# Reading the SpoIIAA surface through one nanobody, mutation by mutation

Let me begin with the surface the binder covers. It is a mixed patch. One part is greasy, built from helix residues with oily side chains. Beside it runs a polar edge, where a strand and its neighbouring loop present acidic and basic groups close together. A binder sitting here has to satisfy both.

The target is SpoIIAA, an anti-anti-sigma regulatory factor from the Chlorobium/Pelodictyon group, and the sequence shown may be one domain of it. The binder is a nanobody, a single antibody domain that reaches its target mainly through three loops, CDR1 to CDR3. Both chains are numbered sequentially from their first residue, so the nanobody numbers follow no antibody scheme.

Target sequence: MEFSVDTSAGVRVGVAILPERIDAASCAELQAAAAGWLKQTANLVFDCSGLDFIDSSGLGVLVSTLRKTIEQDGDLKLACLGMKASMLMELTKAKRLFSIHPDAVSAIAAFHGGVRQ

Starting nanobody: EVQLVESGGGLVEAGGSLRLSCVASGLTFSEYNIAWFRQVPGQEREFVSHIDRLFGSTYYADSVKGRFTISRDNAKNAMYLQMNELKPDDTAVYYCAANFERRRSSRDPDAWAFWGQGTQVTVSS

Predicted structure:
Amino acid sequence: MEFSVDTSAGVRVGVAILPERIDAASCAELQAAAAGWLKQTANLVFDCSGLDFIDSSGLGVLVSTLRKTIEQDGDLKLACLGMKASMLMELTKAKRLFSIHPDAVSAIAAFHGGVRQ
Amino acid sequence: EVQLVESGGGLVEAGGSLRLSCVASGLTFSEYNIAWFRQVPGQEREFVSHIDRLFGSTYYADSVKGRFTISRDNAKNAMYLQMNELKPDDTAVYYCAANFERRRSSRDPDAWAFWGQGTQVTVSS
Repeated sequence: MEFSVDTSAGVRVGVAILPERIDAASCAELQAAAAGWLKQTANLVFDCSGLDFIDSSGLGVLVSTLRKTIEQDGDLKLACLGMKASMLMELTKAKRLFSIHPDAVSAIAAFHGGVRQ
Repeated sequence: EVQLVESGGGLVEAGGSLRLSCVASGLTFSEYNIAWFRQVPGQEREFVSHIDRLFGSTYYADSVKGRFTISRDNAKNAMYLQMNELKPDDTAVYYCAANFERRRSSRDPDAWAFWGQGTQVTVSS
């Protein structure tokens, strides 16, 4: 899982590219990685462009990570959410919890205050 | 149209208590982050307290911790601020605020999209 910190607008935003699959067998790896990322910043973007499958265990890690960002006065935003993941979130009523964006650029921009120069 | 309307402000002696209310129309408080800010003339708005929209967790400025309690009544679409052990330094106009998208620290006034008109709290010594 790649992780980088964007500081282009004076706000530290961590961007993680999610793996192809997050399920009961693999979600512990994401949870551990997210704990490390949260030590660097509470403002996270998860790029879901490569994410092909996620189950309820994986969704649980997304929600727990979101809670931890909120506790540290940040947020977790999702970018490039695929159809399968979107459907799971709709069926479980979890989609309303997340700030969802079409791409990572727009997700990062959503952390900036005011859009005026 | 979103409207946030504060009430419950007034004059109180130091050590006293007040309860502020904020009633919303045009948005549902249970779906939004909600907060109280305060402002002394000539100064920027100062964070007081907030409830996050996701988990209902409460947060307080250090200066009010242990004395103020934020709460929400979803049935009435209302938010409250119980202010105990009031000090002259608590004198300010108190504003309720709401947002959905977290852009910056919740303690930054620029993070909040909707604001009430404010209610004056004056604490005499």

Every verdict on binding in this talk was read from a predicted interface score, and the structures were computed too; nothing was measured.

In the starting model, CDR2 covered the greasy part. Binder Leu54 packed on target Leu66, Ile70 and Leu97, and binder Phe55 lay against Leu66 and Arg67. CDR3 handled the polar edge. Binder Glu101 paired with target Lys77, and binder Arg102 formed a salt bridge with target Asp73. That design was our first baseline.

## Arg107Ile

The Arg107Ile variant showed essentially unchanged predicted binding, so the baseline stayed as it was. Residue 107 sits in the binder's CDR3, near target Asp73. In this model the arginine made only marginal contact with that aspartate, and the isoleucine did no more. The mutation removed a positive charge beside a negative one, which sounds costly, but the charge was hardly engaged. That probably explains the flat result.

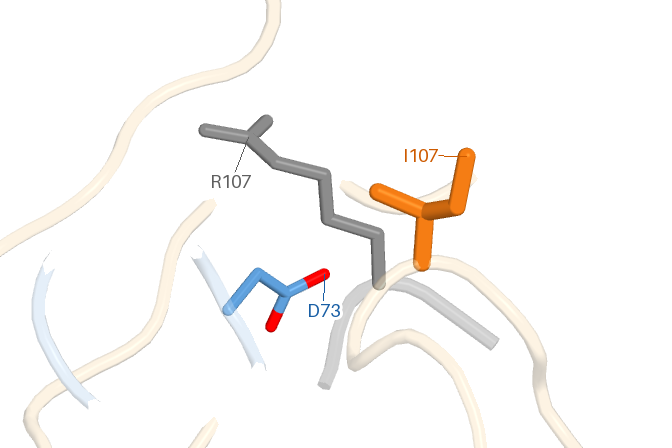
Close-up of Arg107Ile, with the old side chain in gray, the new one in orange and target Asp73 in blue. Each close-up shows one of several predicted models, with close polar atoms joined by dashes; the text counts only contacts that most of the models share.

## Glu101Trp

With Glu101Trp applied, contact with the target was predicted to strengthen, and this variant became the new baseline. Also in CDR3, Glu101 had a mixed position: a salt bridge with target Lys77 and a hydrogen bond to Ser99, but also target Asp75 close by, acid near acid. The tryptophan gave up those polar contacts and packed on target Leu97, Phe98 and Ser99. Elsewhere, binder Arg104 gained a hydrogen bond to the backbone of Ala9 and packing on Val11, and the backbones of binder Asp110 and target Gly114 became hydrogen-bonded. A likely reason for the gain is that a large aromatic ring suits the greasy neighbours better than a charged side chain did.

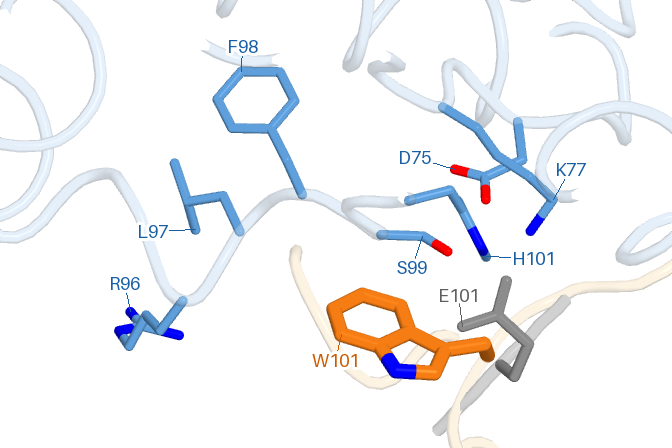
Close-up of Glu101Trp, with target Asp75, Lys77, Arg96, Leu97, Phe98, Ser99 and His101 drawn.

## Arg104Gly

The Arg104Gly variant was predicted to bind the target far better, and it replaced the baseline. On paper the swap looked like a sacrifice. Arg104, in CDR3, had been hydrogen-bonded to the backbone of target Ala9 while packing on Val11 and Gly113. Glycine has no side chain to do any of that. What appeared instead was a hydrogen bond between the backbone of binder Gly104 and that of target Phe111. Perhaps removing the bulky side chain let the two backbones meet, though one new hydrogen bond doesn't fully account for so large a gain.

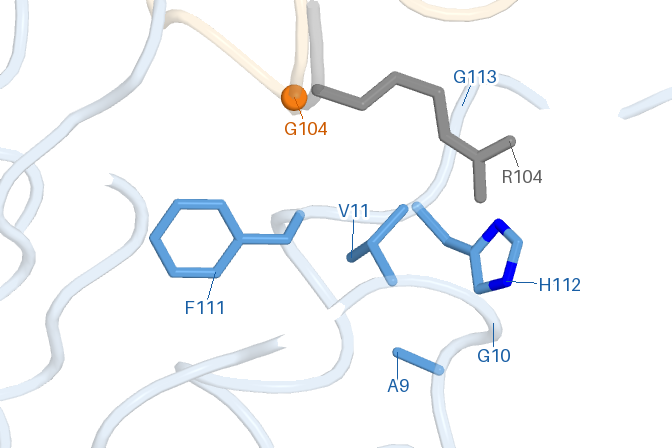
Close-up of Arg104Gly, with target Ala9, Gly10, Val11, Phe111, His112 and Gly113 drawn.

## Leu54Ile

The Leu54Ile variant's predicted grip was much tighter than before, and the mutation was carried forward. This is about as small a change as protein chemistry offers: the same atoms, branched at a different point. Binder residue 54, in CDR2, packed on target Leu66 and Leu97 both before and after. The differences lay next door. Binder Phe55 now packed on Val63 and Leu66, and binder Tyr59 reached Ile70. The altered side-chain shape may have let its neighbours settle more closely, but the contacts at 54 itself don't explain the size of the effect.

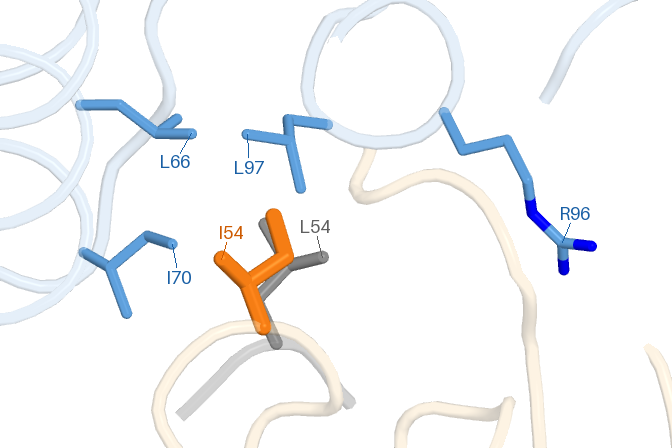
Close-up of Leu54Ile, with target Leu66, Ile70, Arg96 and Leu97 drawn.

## Arg53Tyr

Scoring Arg53Tyr suggested far poorer binding to the target, and the baseline was kept. Arg53 is the CDR2 neighbour of Ile54. Its side chain hydrogen-bonded to the backbone of target Arg96, even though the two positive charges sat close together. For the tyrosine variant the model gave no placement reliable enough to read, so its new contacts can't be described. The loss of the arginine's hydrogen bond is the likeliest cost, and relief from the charge clash evidently didn't make up for it.

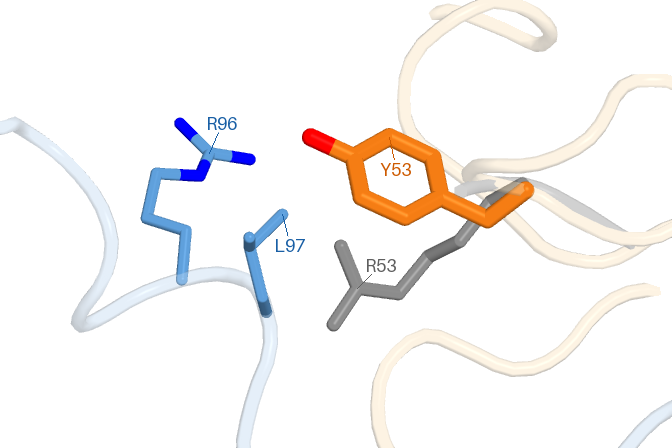
Close-up of Arg53Tyr, the variant laid onto the earlier design's pose, with target Arg96 and Leu97 drawn.

## Ile54Glu

The Ile54Glu variant's affinity was estimated to be lower than that of the baseline, which therefore stood. The isoleucine had packed on target Leu66 and Leu97. The glutamate touched Ile70 and Leu97 instead, and came close to Asp75, a residue of the same charge. Other contacts went too: the salt bridge from binder Glu31 to target Arg96, and the packing of binder Tyr59 on Ile70 and Glu71. The plain inference is that a charged group is poorly suited to a greasy patch with an acid nearby.

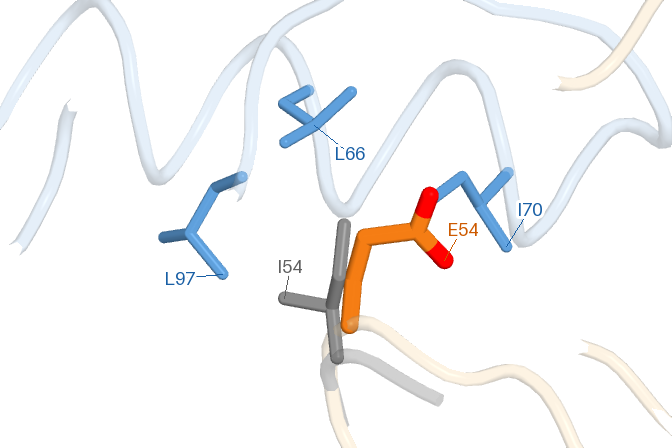
Close-up of Ile54Glu, with target Leu66, Ile70 and Leu97 drawn.

## Ser105Tyr

The Ser105Tyr variant showed poorer predicted binding, and the baseline didn't move. In CDR3, the small Ser105 hydrogen-bonded to target Asp73. The tyrosine let go of that aspartate and found other partners, packing on Val11 and Asn43 and hydrogen-bonding to Asn43. Meanwhile, neighbouring binder Arg103 lost its backbone hydrogen bond to Lys77 and its packing on Phe111. The likely trouble is size: the bulkier ring made contacts of its own, but the loop around it lost some.

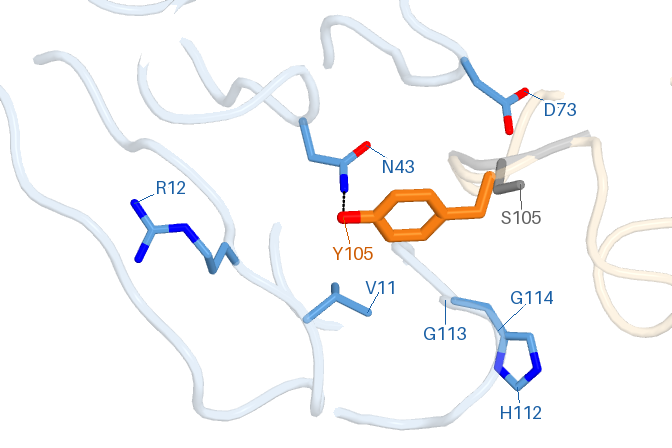
Close-up of Ser105Tyr, with target Val11, Arg12, Asn43, Asp73, His112, Gly113 and Gly114 drawn.

## Arg53Trp

With Arg53Trp applied, contact with the target was predicted to weaken greatly, so the baseline remained in place. We're back at the CDR2 arginine that hydrogen-bonds to the backbone of target Arg96. Tryptophan offers a large aromatic surface in exchange, but here again the modelled pose was too uncertain to yield contacts. What we can say is that aromatic bulk doesn't appear to substitute for what arginine does here.

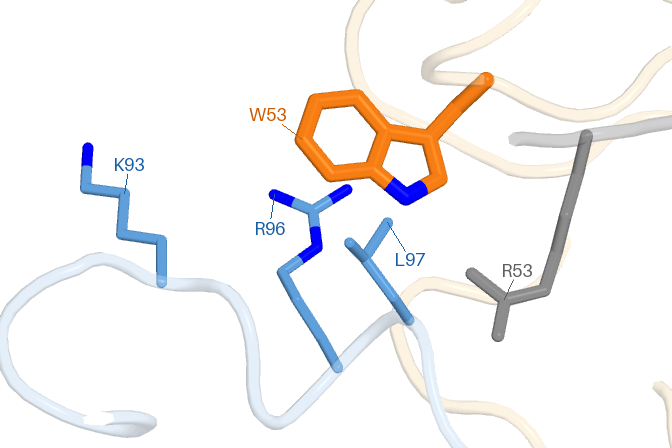
Close-up of Arg53Trp, with target Lys93, Arg96 and Leu97 drawn.

## Phe55Tyr

The Phe55Tyr variant was predicted to bind the target far worse, and it was set aside. The mutation adds a single hydroxyl group to the ring. In the baseline, binder Phe55 packed on target Val63, Leu66, Arg67 and Ile70, a broad greasy contact. Tyrosine kept only Arg67 and Ile70. Binder Ile54 moved its packing from Leu66 to Ile70, and binder Tyr59 lost its hold on Ile70 and Glu71. An added polar group in an oily setting probably disturbed the fit.

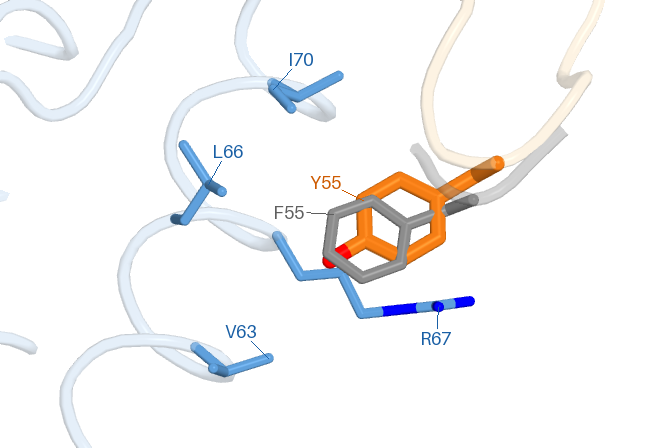
Close-up of Phe55Tyr, with target Val63, Leu66, Arg67 and Ile70 drawn.

## Arg53Asp

The Arg53Asp variant's predicted grip was far looser than before, and the baseline held. This mutation is instructive because it reverses the charge. Target Arg96 is positive, so an aspartate across from it might seem an improvement on arginine. The prediction disagreed, and no pose was dependable enough to show where the aspartate went. The arginine's hydrogen bond to the Arg96 backbone seems to matter more than matching charges.

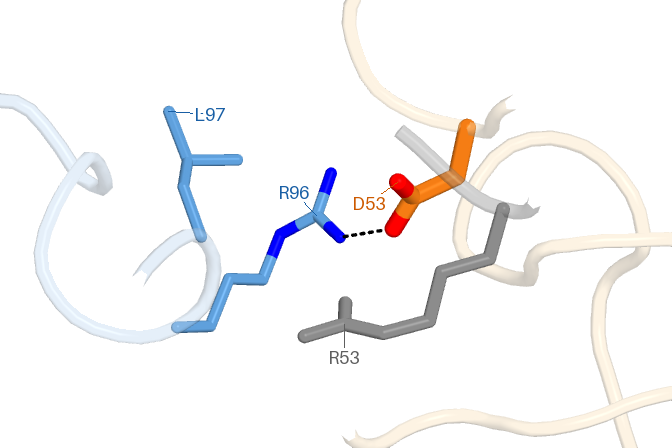
Close-up of Arg53Asp, with target Arg96 and Leu97 drawn.

## Asn99Ser

Scoring Asn99Ser suggested poorer binding, so the baseline was retained. Residue 99 lies in the binder's CDR3 and made no steady contact with the target, either as asparagine or as serine. The changes showed up nearby: binder Trp101 no longer packed on Arg96, and binder Arg102 lost its packing on Ile70 and Asp75. The effect therefore looks indirect, perhaps through the loop's shape, but the contacts don't tell us how.

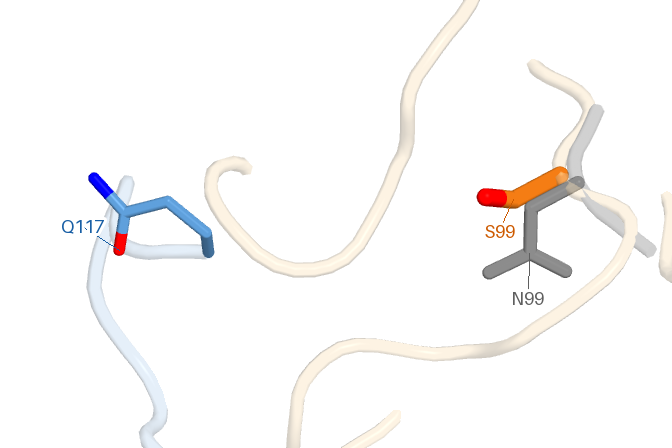
Close-up of Asn99Ser, with target Gln117 drawn.

## Arg53Gly

The Arg53Gly variant's affinity was estimated to be far lower than that of the baseline, which stayed put. Glycine takes the side chain away altogether, and with it the hydrogen bond to the Arg96 backbone. This time the model was readable, and residue 53 had no steady target contact left. Binder Glu31 also lost its salt bridge with Arg96, Ile54 its packing on Leu66, and Tyr59 its packing on Ile70. It seems that an empty position here is costly.

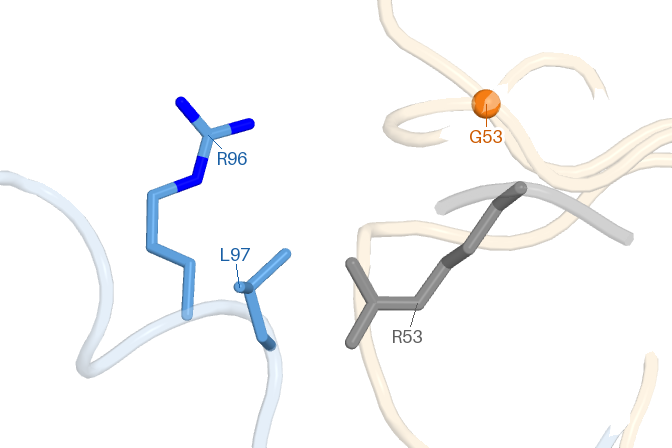
Close-up of Arg53Gly, with target Arg96 and Leu97 drawn.

## Arg53Ser

The Arg53Ser variant showed much poorer predicted binding, and the baseline was left alone. Serine can hydrogen-bond, but it is short, and it made no steady contact with the target. The same three neighbouring contacts vanished as with glycine, while binder Ile54 picked up packing on Ile70. A polar group alone appears not to be enough; arginine's reach probably matters as well.

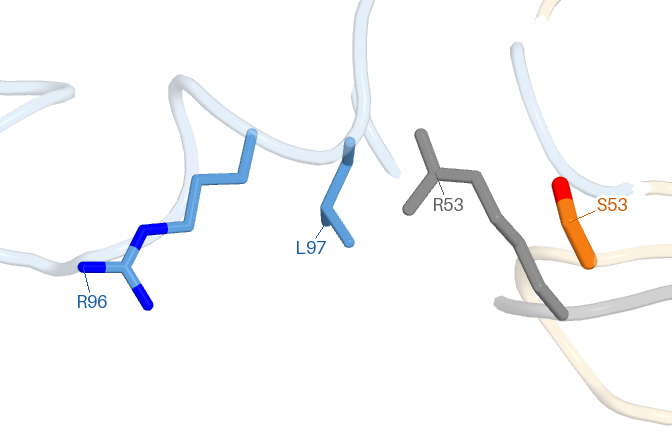
Close-up of Arg53Ser, with target Arg96 and Leu97 drawn.

## Ile54Thr

With Ile54Thr applied, contact with the target was predicted to weaken, and the mutation was not kept. Threonine resembles isoleucine in branching but is smaller and carries a hydroxyl. It packed on target Ile70 and Leu97, losing Leu66. Farther off, the salt bridge from binder Glu31 to Arg96 disappeared, as did the packing of Trp101 on Arg96 and the hydrogen bond from the Arg102 side chain to the backbone of Gly74. The reduced greasy surface is a reasonable suspect.

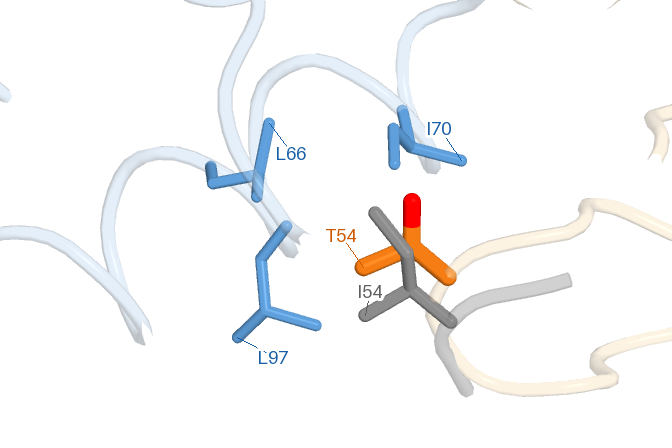
Close-up of Ile54Thr, with target Leu66, Ile70 and Leu97 drawn.

## Arg103Leu

The Arg103Leu variant was predicted to bind the target about as well, so the baseline was unchanged. Arg103, in CDR3, used its backbone to hydrogen-bond to target Lys77, and its side chain packed on Phe111 and His112. Leucine kept the backbone bond and packed on Phe111 and Gly113. Since the arginine's charge had no salt bridge here, losing it probably cost little.

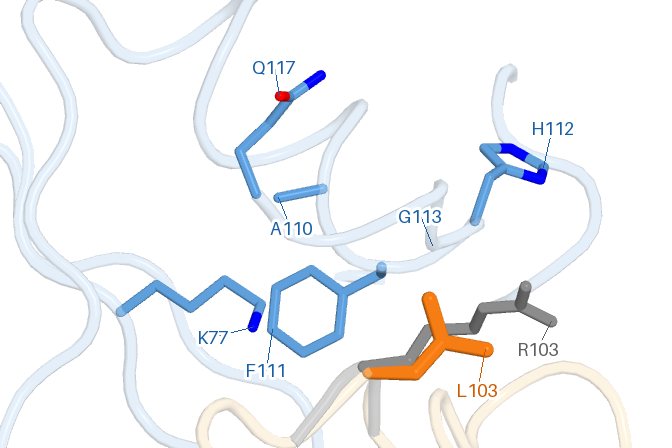
Close-up of Arg103Leu, with target Lys77, Ala110, Phe111, His112, Gly113 and Gln117 drawn.

## Arg107Glu

The Arg107Glu variant's predicted grip was looser than before, and the baseline survived. By this stage the model had binder Arg107 in a salt bridge with target Asp73, a firmer role than it had in the starting design. Glutamate put a negative charge beside that aspartate. Binder Tyr59 also lost its packing on Ile70 and Glu71, and Arg103 its backbone hydrogen bond to Lys77. Like charges in place of a salt bridge offer the simplest explanation.

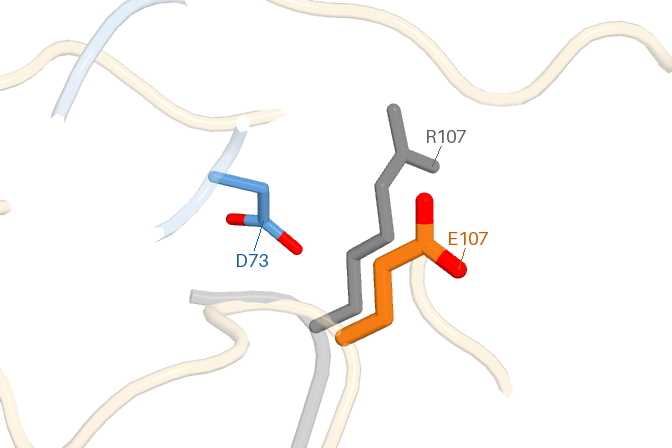
Close-up of Arg107Glu, with target Asp73 drawn.

## Phe100Asp

Scoring Phe100Asp suggested poorer binding, and the baseline was kept. Binder Phe100, in CDR3, packed on target Arg96. The aspartate made no steady contact, despite carrying the charge opposite to that arginine's. Binder Glu31 lost its salt bridge with Arg96, Tyr59 let go of Ile70, and Ile54 shifted from Leu66 to Ile70. Losing the ring's broad surface likely hurt more than a possible charge attraction helped.

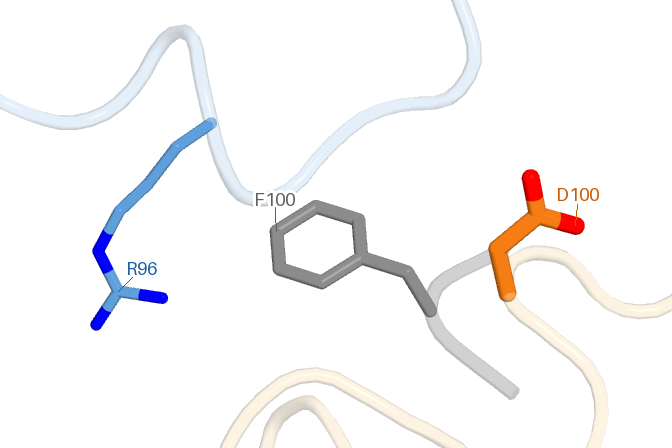
Close-up of Phe100Asp, with target Arg96 drawn.

## The design that came through

The best design overall was the starting nanobody with Glu101Trp + Arg104Gly + Leu54Ile, predicted to bind far better than the start.

Final nanobody: EVQLVESGGGLVEAGGSLRLSCVASGLTFSEYNIAWFRQVPGQEREFVSHIDRIFGSTYYADSVKGRFTISRDNAKNAMYLQMNELKPDDTAVYYCAANFWRRGSSRDPDAWAFWGQGTQVTVSS

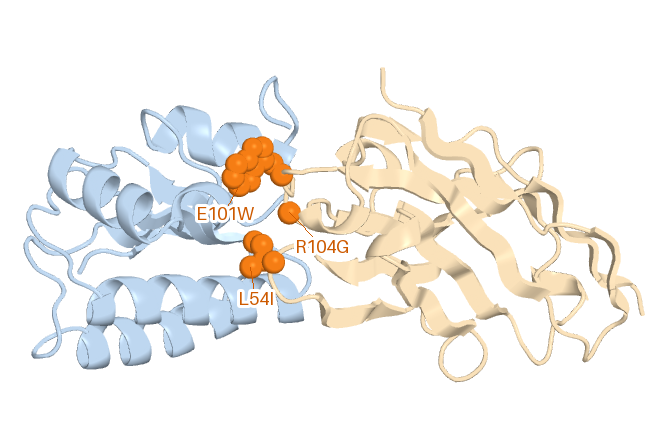
The whole final complex, with the target in pale blue, the binder in pale orange and the side chains that differ from the start as orange spheres.

## What this target wants from a binder

The predictions favor a greasy CDR2 against target Val63, Leu66, Ile70 and Leu97. Position 55 wants phenylalanine, without even a tyrosine's hydroxyl. Position 54 wants isoleucine: leucine ranked lower, and so did threonine and glutamate.

Position 53 wants arginine, whose side chain hydrogen-bonds to the backbone of target Arg96. Aromatic, acidic, small polar and absent side chains were all predicted to be far worse, so this residue is best left alone.

In CDR3, the predictions favor aromatic residues near target Arg96 to Ser99: tryptophan over glutamate at 101, and phenylalanine over aspartate at 100. Glycine was preferred to arginine at 104, for reasons only partly visible. Each of these rests on a single comparison.

Around target Asp73, the advice is to keep the small serine at 105 and avoid a negative charge at 107. Arginine suits 107 in the final model, although isoleucine did equally well in the starting design. Position 103 tolerated leucine, so it may offer some freedom. Position 99 favored asparagine over serine without touching the target, a reminder that a loop residue can matter from behind the interface.